Redesigning an antibody Fv against a malyl-CoA thioesterase

The starting Fv covered a loop and its flanking strands on a malyl-CoA thioesterase protein from Alphaproteobacteria. This surface offered a phenylalanine ring, accessible backbone groups and a rim of charged and polar side chains. All structures and binding effects here were computed, and none was checked by experiment.

Target sequence: MSDLVNLGAEAKVKYLDGDFIIEIPGTHVFCAVTGKPILMEMLRYWNVDLQEPYIDAAASLQAEQQRQLPDT

Starting design: VH: EVQLEESGGGLVTPGGSLRLSCAASGYTSDSYWMSWVRQTPEKRLEWVAFIHTEISLTSYPDTVKGRFTISRDDAKNTLYLQMSSLQSEDTAMYYCTRYEGTSIKYWGRGTTLTVSS VL: QAVVTQESALTTSPGETVTLTCRSSTGAVTDGHKANWVQEKPDHLFTGLIGATSRRFAGVPVRFSGSLIGGKAALTITGAQTEDEAIYFCALRDSIQLVFGGGTKLTVL

The predicted pose of the binder on its target:
């Protein structure tokens, strides 16, 4: 299990429905909502149309809510 | 409301050192990325330092690596840029910036560094 | 090292639709570049407009939109206003590294 304080290179990922493709190997990606690192083995939430990963369900929900309020 | 105020700019001779400060105030959730960005006299913007405030991860472009150090005093909510071995090409307006998620969003008004003989 | 290129200047009129583009020397701009658009007004007033290609920040007028067009990032202003006269920078992310374009001076006459 990787230690968050010893992060290697950021991965480049293409997100798909139900899966993702690692284009450039790395140890983590960054949550699009929080900016927190997501270890590749912990990556479970993403939006395919936006190509955005999320650290957890709460971040995923927040991203969806922000898209529904464009004038705020 | 997020507010960023830079200070510490001035006139330095080549080879000199200077530390910039950025006082941050205001609340924004999910804002862990901060950077220093400079605008040169030619009006070009250049990213020069990054820090992830939760895990203290830092990063620099090759042009300043080894000469610039970004740091943060969490107790004072203050971001620093320690610069050394300054040369004329480092002359610029330096901006403290704060991200929302992974997107650069908030900018200060800048502080000027001039490196001249 | 990537070079990010923008139009140096564009002129439009109030009410018109104008599109600014942002190209990378290394290839097509994708969602992975997380294109950012920033507005600069006098005197050194920088305001973030768009992040992650198309995400408008809160408080930014709906006339500003971001997209990918033909392998470039694009900022579209639908129904330009005189107060939109400014310099617009795009920035592309490569990992943590952020590379800015040279900026587009938009004139609204």
């Amino acid at each position: 299990m990787s230690d968050l304080v010893n992060l290697g290179a950021e991965a480049k990922v293409k997100y798909l429905d139900g899966d993702f493709i690692i284009e450039i190997p790395g140890t983590h990606v960054f949550c699009a909502v929080t900016g927190k690192p997501i270890l590749m083995e912990m990556l479970r939430y993403w939006n395919v149309d936006l190509q955005e990963p999320y650290i957890d369900a709460a971040a995923s929900l927040q991203a969806e809510q922000q898209r529904q309020l464009p004038d705020t | 409301e997020v507010q960023l105020e830079e200070s510490g700019g001035g006139l330095v001779t080549p080879g000199g050192s200077l530390r910039l400060s950025c006082a941050a105030s205001g609340y924004t959730s999910d804002s862990y990325w901060m950077s220093w960005v400079r605008q040169t006299p030619e009006k070009r913007l250049e990213w020069v330092a990054f820090i992830h405030t939760e895990i203290s991860l830092t990063s620099y472009p090759d042009t300043v690596k080894g000469r610039f150090t970004i740091s943060r005093d969490d107790a004072k909510n203050t971001l620093y840029l320690q610069m050394s071995s300054l040369q004329s090409e480092d002359t610029a307006m330096y901006y403290c910036t704060r991200y929302e998620g992974t997107s650069i969003k908030y900018w200060g008004r800048g502080t000027t560094l001039t490196v001249s003989s | 090292q990537a070079v990010v290129t923008q139009e140096s200047a564009l002129t439009t009129s109030p009410g018109e639709t104008v599109t600014l583009t942002c190209r990378s020397s290394t290839g097509a701009v994708t969602d992975g570049h997380k294109a950012n658009w920033v507005q600069e007004k006098p005197d050194h007033l920088f305001t973030g407009l768009i992040g992650a290609t198309s995400r408008r920040f809160a408080g930014v007028p709906v006339r500003f939109s971001g997209s990918l067009i033909g392998g470039k990032a694009a900022l579209t202003i639908t129904g330009a206003q005189t107060e939109d006269e400014a310099i617009y920078f795009c920035a592309l992310r490569d990992s943590i590294q952020l590379v800015f374009g040279g900026g587009t001076k938009l004139t609204v006459l």

Binder residues are marked VH or VL, and unmarked residues belong to the target. Numbering is sequential along each chain. Each trial was compared with the baseline, the best design up to that point.

1. VH p.Tyr32Glu / VL p.Arg93Ala ranked worse. VH Tyr32 had rested against Thr34 and Lys36, and VL Arg93 had formed a salt bridge with Glu10. The variant could not be placed reliably on the target. Losing the ring, the charge pair or both may have been responsible.

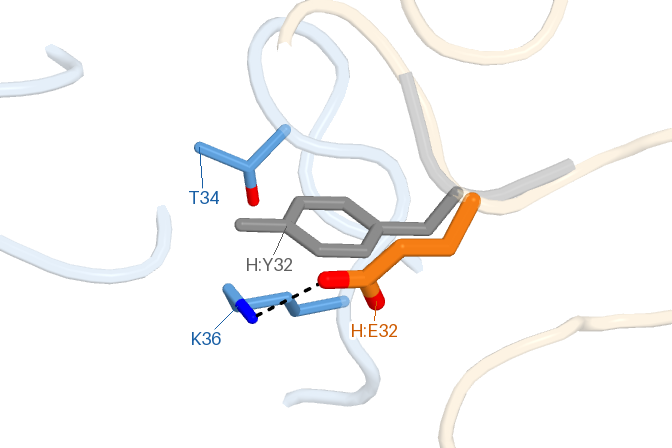
VH p.Tyr32Glu beside Thr34 and Lys36, with the old side chain in gray, the new one in orange and target residues in blue. These views use one predicted model apiece and draw its polar contacts as dashes; a bond that most other predictions lack is treated as absent in the text.

2. For VL p.Ile96Phe, the predicted effect was negative. Both side chains lay against Phe30, and VL Arg56 gained a salt bridge with Asp71, so the contacts did not explain the decline. A bulky ring may have fitted beside Phe30 less well than a branched aliphatic group.

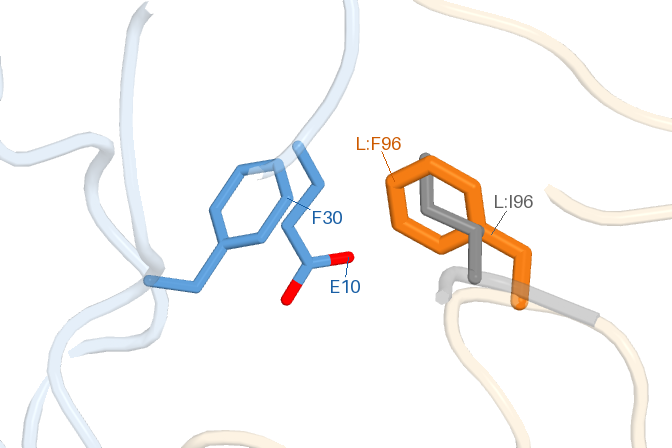
VL p.Ile96Phe with Glu10 and Phe30.

3. VH p.Asp30Tyr / VL p.Ile96Asn ranked far worse. VH Asp30 had hydrogen-bonded to Gln62 and sat against Val33 and Thr34, while VL Ile96 had given Phe30 a nonpolar partner. No dependable pose emerged. Crowding by the tyrosine and a polar amide next to Phe30 were both plausible causes.

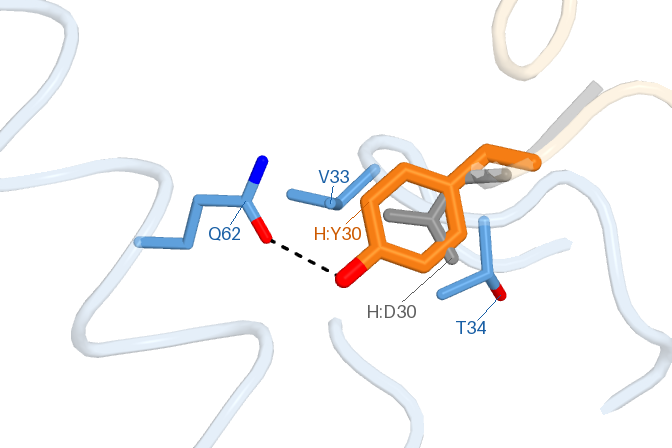
VH p.Asp30Tyr near Val33, Thr34 and Gln62.

4. The predicted effect of VH p.Thr102Asp / VL p.Ser95His was strongly negative. VH Thr102, in CDR-H3, had grazed Phe30, Cys31, Ala32 and Gly35, and VL Ser95 had hydrogen-bonded to Glu10. The variant's placement was uncertain. A carboxylate may have been costly beside that largely nonpolar patch, although the histidine could also have contributed.

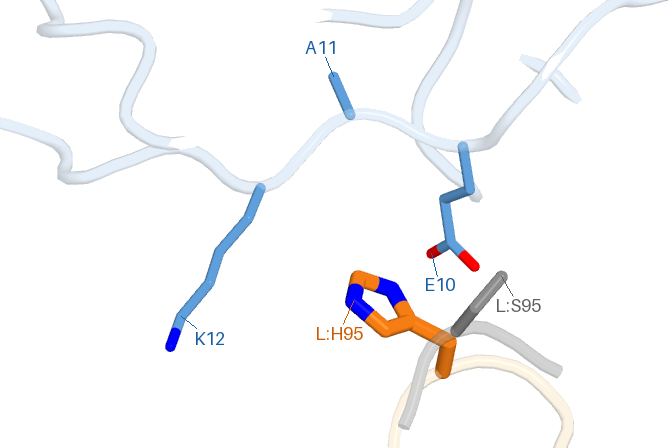
VL p.Ser95His alongside Glu10, Ala11 and Lys12.

5. VL p.Ala52Tyr / VL p.Ser95Arg left the ranking about the same. The tyrosine reached Ala32 and Glu52, where alanine had only brushed Glu52. The arginine touched Glu10 without the serine's hydrogen bond. Elsewhere, VL Asp94 gained a salt bridge with Lys12, and VH Glu54 lost its packing against Lys36. Gains and losses may have cancelled.

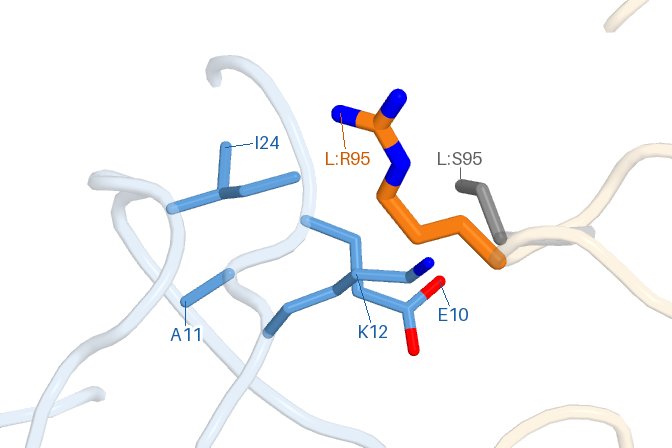
VL p.Ser95Arg with Glu10, Ala11, Lys12 and Ile24.

6. VH p.Gly101Arg / VL p.Lys34Arg had a roughly neutral predicted effect. VH Arg101 formed a salt bridge with Glu52, but VL Arg34 lacked the lysine's hydrogen bond to the Gln51 backbone. The Fv shifted: VH Ser29 and VH Asp30 bonded to Gln66, VH His52 switched from the backbone of Gly35 to that of Thr34, and some CDR-H1 packing was lost. One set of contacts apparently replaced another of similar value.

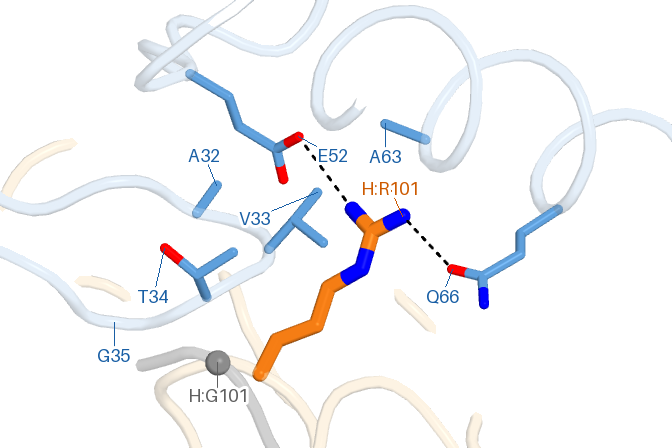
VH p.Gly101Arg with Ala32 to Gly35, Glu52 and Gln66.

7. With VH p.Leu57Phe / VL p.Lys34Phe, the design ranked far worse. VH Leu57 had made marginal contact with Phe30, and VL Lys34 had bonded to the Gln51 backbone, which a phenylalanine side chain cannot do. Either ring may also have been too bulky, but there was no reliable pose to show this.

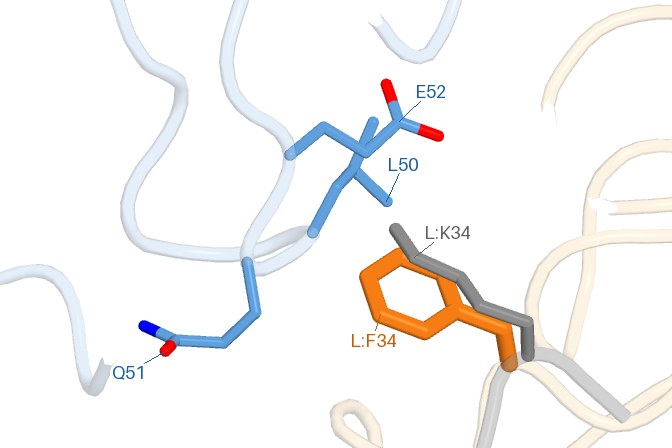
VL p.Lys34Phe overlaid on the baseline pose, near Leu50, Gln51 and Glu52.

8. VH p.Tyr32Gln / VH p.Thr102Pro had a strongly negative predicted effect. The changes removed the ring lying against Thr34 and Lys36 and put a proline where CDR-H3 skimmed the target loop. Proline restricts the backbone and lacks an amide hydrogen, so it may have distorted CDR-H3. The complex was too uncertain to separate this from the loss of the ring.

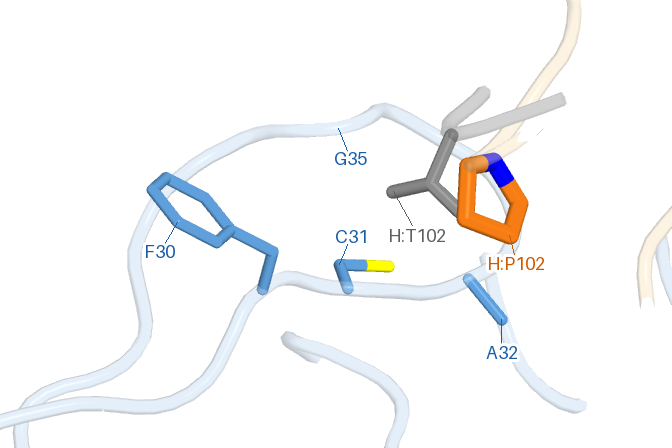
VH p.Thr102Pro overlaid on the baseline pose, with Phe30, Cys31, Ala32 and Gly35.

9. VH p.Leu57Gly / VL p.Arg55Glu ranked worse. The first change removed a nonpolar side chain near Phe30, and the second reversed the charge of a residue hydrogen-bonded to Gln66. No trustworthy placement was found. A looser CDR-H2 or repulsion from nearby Glu52 could have accounted for the decline.

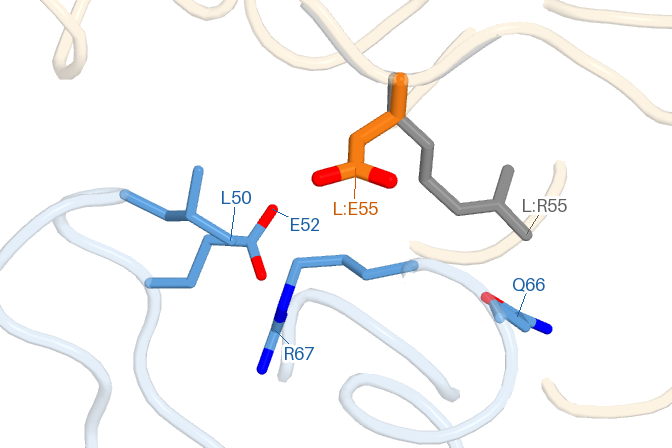
VL p.Arg55Glu overlaid on the baseline pose, among Leu50, Glu52, Gln66 and Arg67.

10. After VL p.Arg56Val / VL p.Phe57Ile, the ranking was essentially unchanged. Neither CDR-L2 position held a lasting contact with the target before or after, which probably explained the tolerance.

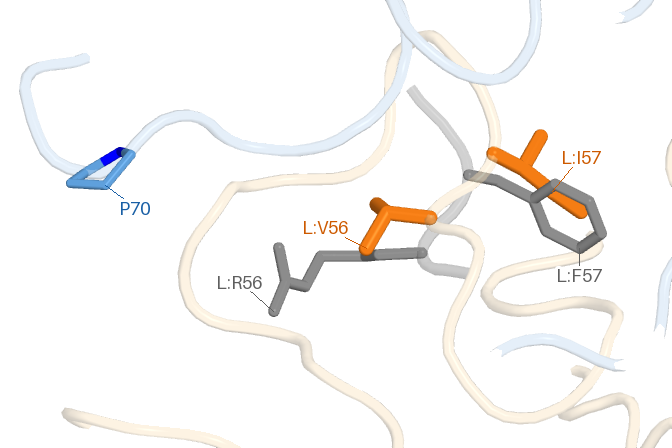
VL p.Arg56Val / VL p.Phe57Ile with Pro70.

11. VL p.Ala52Thr ranked about level with the baseline. Threonine met Glu52 more fully than alanine had. As with the tyrosine in trial 5, extra packing against this charged residue seemed to add little. The starting design remained the baseline.

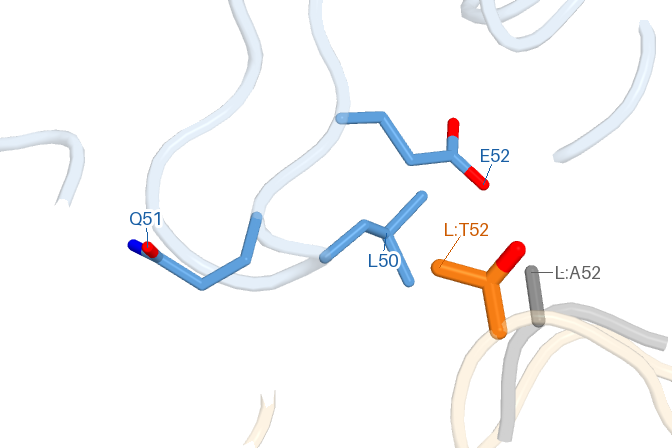
VL p.Ala52Thr beside Leu50, Gln51 and Glu52.

12. VH p.Ser56Asp / VL p.Gly32Tyr ranked better, and both changes entered the baseline. Where glycine had made no stable contact, VL Tyr32 lay against Lys12 and Val13 and hydrogen-bonded to Glu23 and the backbones of Val13 and Lys14. A ring bearing a hydroxyl suits such a strand, which offers both nonpolar surface and polar groups. VH Leu57 also settled against Phe30. Since VH position 56 engaged the target in neither form, the tyrosine was the likelier contributor, though it was not tested alone.

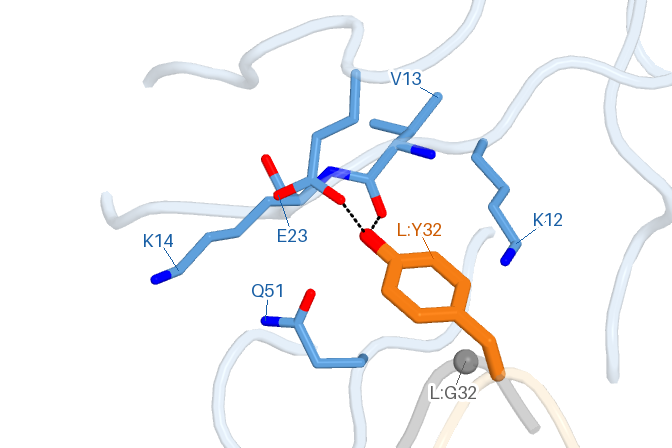
VL p.Gly32Tyr with Lys12, Val13, Lys14, Glu23 and Gln51.

13. For VH p.His52Leu, the predicted effect was positive, and the change was kept. Leucine gave up the histidine's hydrogen bond to the Gly35 backbone and only brushed Gly35 and Pro37. VH Tyr32 gained a backbone-to-backbone hydrogen bond with Thr34, and VL Ile96 reached Leu4. Meanwhile, VH Asp30 lost its bond to Gln62, VH Ile55 its packing with Pro37, and VH Leu57 its packing with Phe30. The benefit may have come from better seating of neighbouring loops, but these mixed contacts did not establish that.

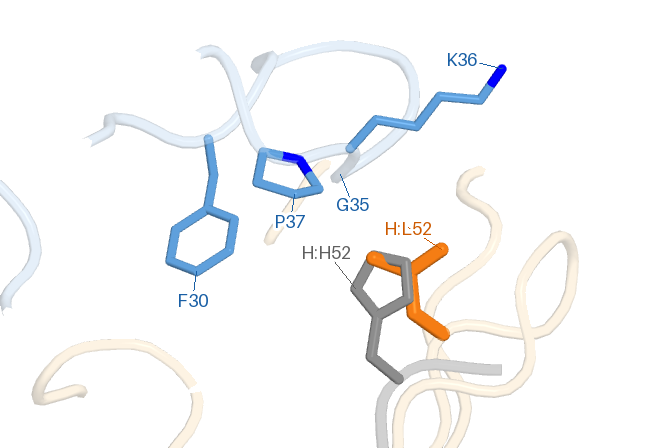
VH p.His52Leu near Phe30, Gly35, Lys36 and Pro37.

14. VH p.Ser59Tyr / VL p.Asp94Leu ranked far worse. VH position 59 exchanged a faint contact with Met1 for one with Phe30, and VL position 94 lost its light touch on Lys12. The pose moved, breaking the bond from VL Tyr32 to Glu23 and the packing of VH Leu57 and VL Ile96 against Leu4. These losses apparently outweighed new contacts with Pro37, Gln51 and Asp71.

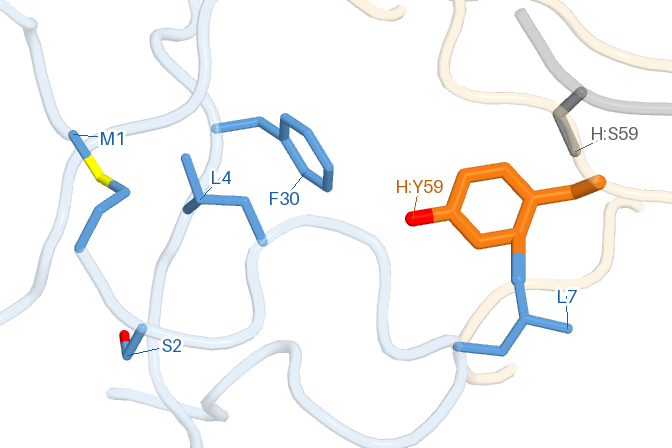
VH p.Ser59Tyr with Met1, Ser2, Leu4, Leu7 and Phe30.

15. VH p.Thr58Ile made little difference to the ranking and was not kept. Threonine had skimmed the target's first three residues, whereas isoleucine rested on Met1 and formed a backbone-to-backbone hydrogen bond with Ser2. VH Ile55 also regained Pro37. Chain ends are often mobile, which may have limited the value of the terminal contacts.

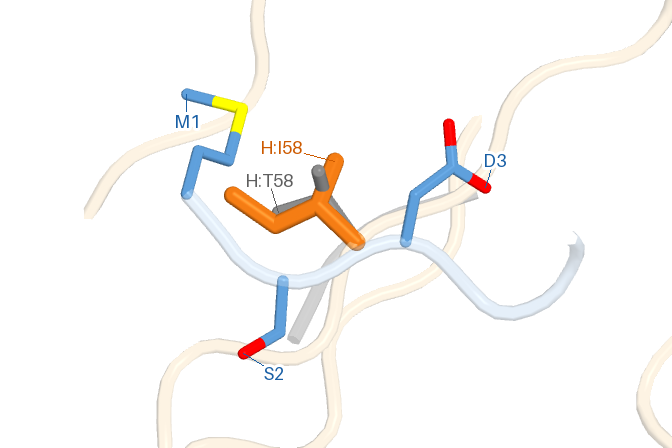
VH p.Thr58Ile beside Met1, Ser2 and Asp3.

16. VL p.Ile96Val / VL p.Leu98Trp ranked better and became the baseline. The smaller valine stayed against Phe30 but no longer reached Leu4, and VL position 98 had no persistent target contact in either form. The hydrogen bond from VH Asp30 to Gln62 returned, as did the salt bridge from VL Arg93 to Glu10. Either change may have adjusted how CDR-L3 sat within the Fv.

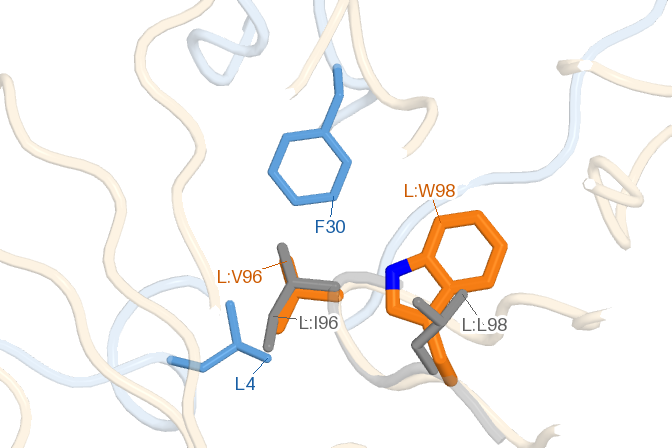
VL p.Ile96Val / VL p.Leu98Trp with Leu4 and Phe30.

The design from trial 16 was the best overall. It ranked far better than the start, and its interface was predicted with confidence. It carried VH p.His52Leu / VH p.Ser56Asp / VL p.Gly32Tyr / VL p.Ile96Val / VL p.Leu98Trp.

Final design: VH: EVQLEESGGGLVTPGGSLRLSCAASGYTSDSYWMSWVRQTPEKRLEWVAFILTEIDLTSYPDTVKGRFTISRDDAKNTLYLQMSSLQSEDTAMYYCTRYEGTSIKYWGRGTTLTVSS VL: QAVVTQESALTTSPGETVTLTCRSSTGAVTDYHKANWVQEKPDHLFTGLIGATSRRFAGVPVRFSGSLIGGKAALTITGAQTEDEAIYFCALRDSVQWVFGGGTKLTVL

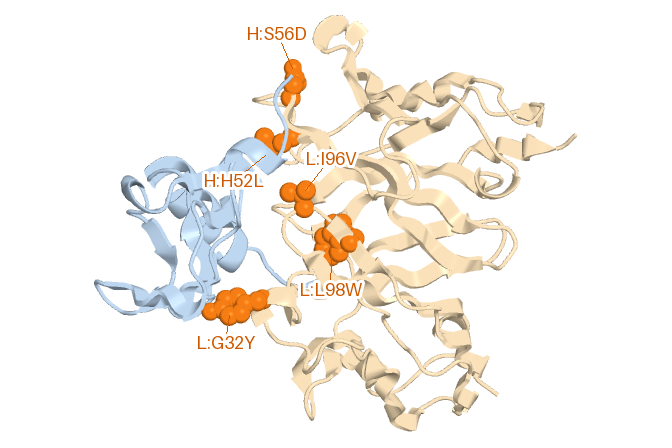
The final complex, with the target in pale blue, the binder in pale orange and side chains that differ from the start as orange spheres.

The predictions favored aromatic residues over the stretch from Phe30 to Pro37: VH Tyr32 against Thr34 and Lys36, and VH Trp33 against Phe30 and Gly35, each also bonded to the target backbone. Aliphatic side chains surrounded them, with VH Ile55 at Pro37, VH Leu57 at Leu4 and Leu7, and compact VL Val96 at Phe30. Leucine was preferred to histidine at VH position 52, and VL Tyr32 extended the interface to Lys12, Val13 and Glu23. At the rim, the favored design matched charges, pairing VH Glu54 with Lys36, VL Arg55 with Glu52 and VL Arg93 with Glu10, while VH Asp30 hydrogen-bonded to Gln62.

The predictions disfavored phenylalanine at VL position 96. On the weaker evidence of paired changes, they also argued against replacing VH Tyr32 or VH Asp30, placing aspartate or proline at VH position 102, making VL position 96 polar, and removing the positive charges facing Glu10 and Glu52. Extra packing against Glu52 or the target's N-terminus brought no clear predicted gain.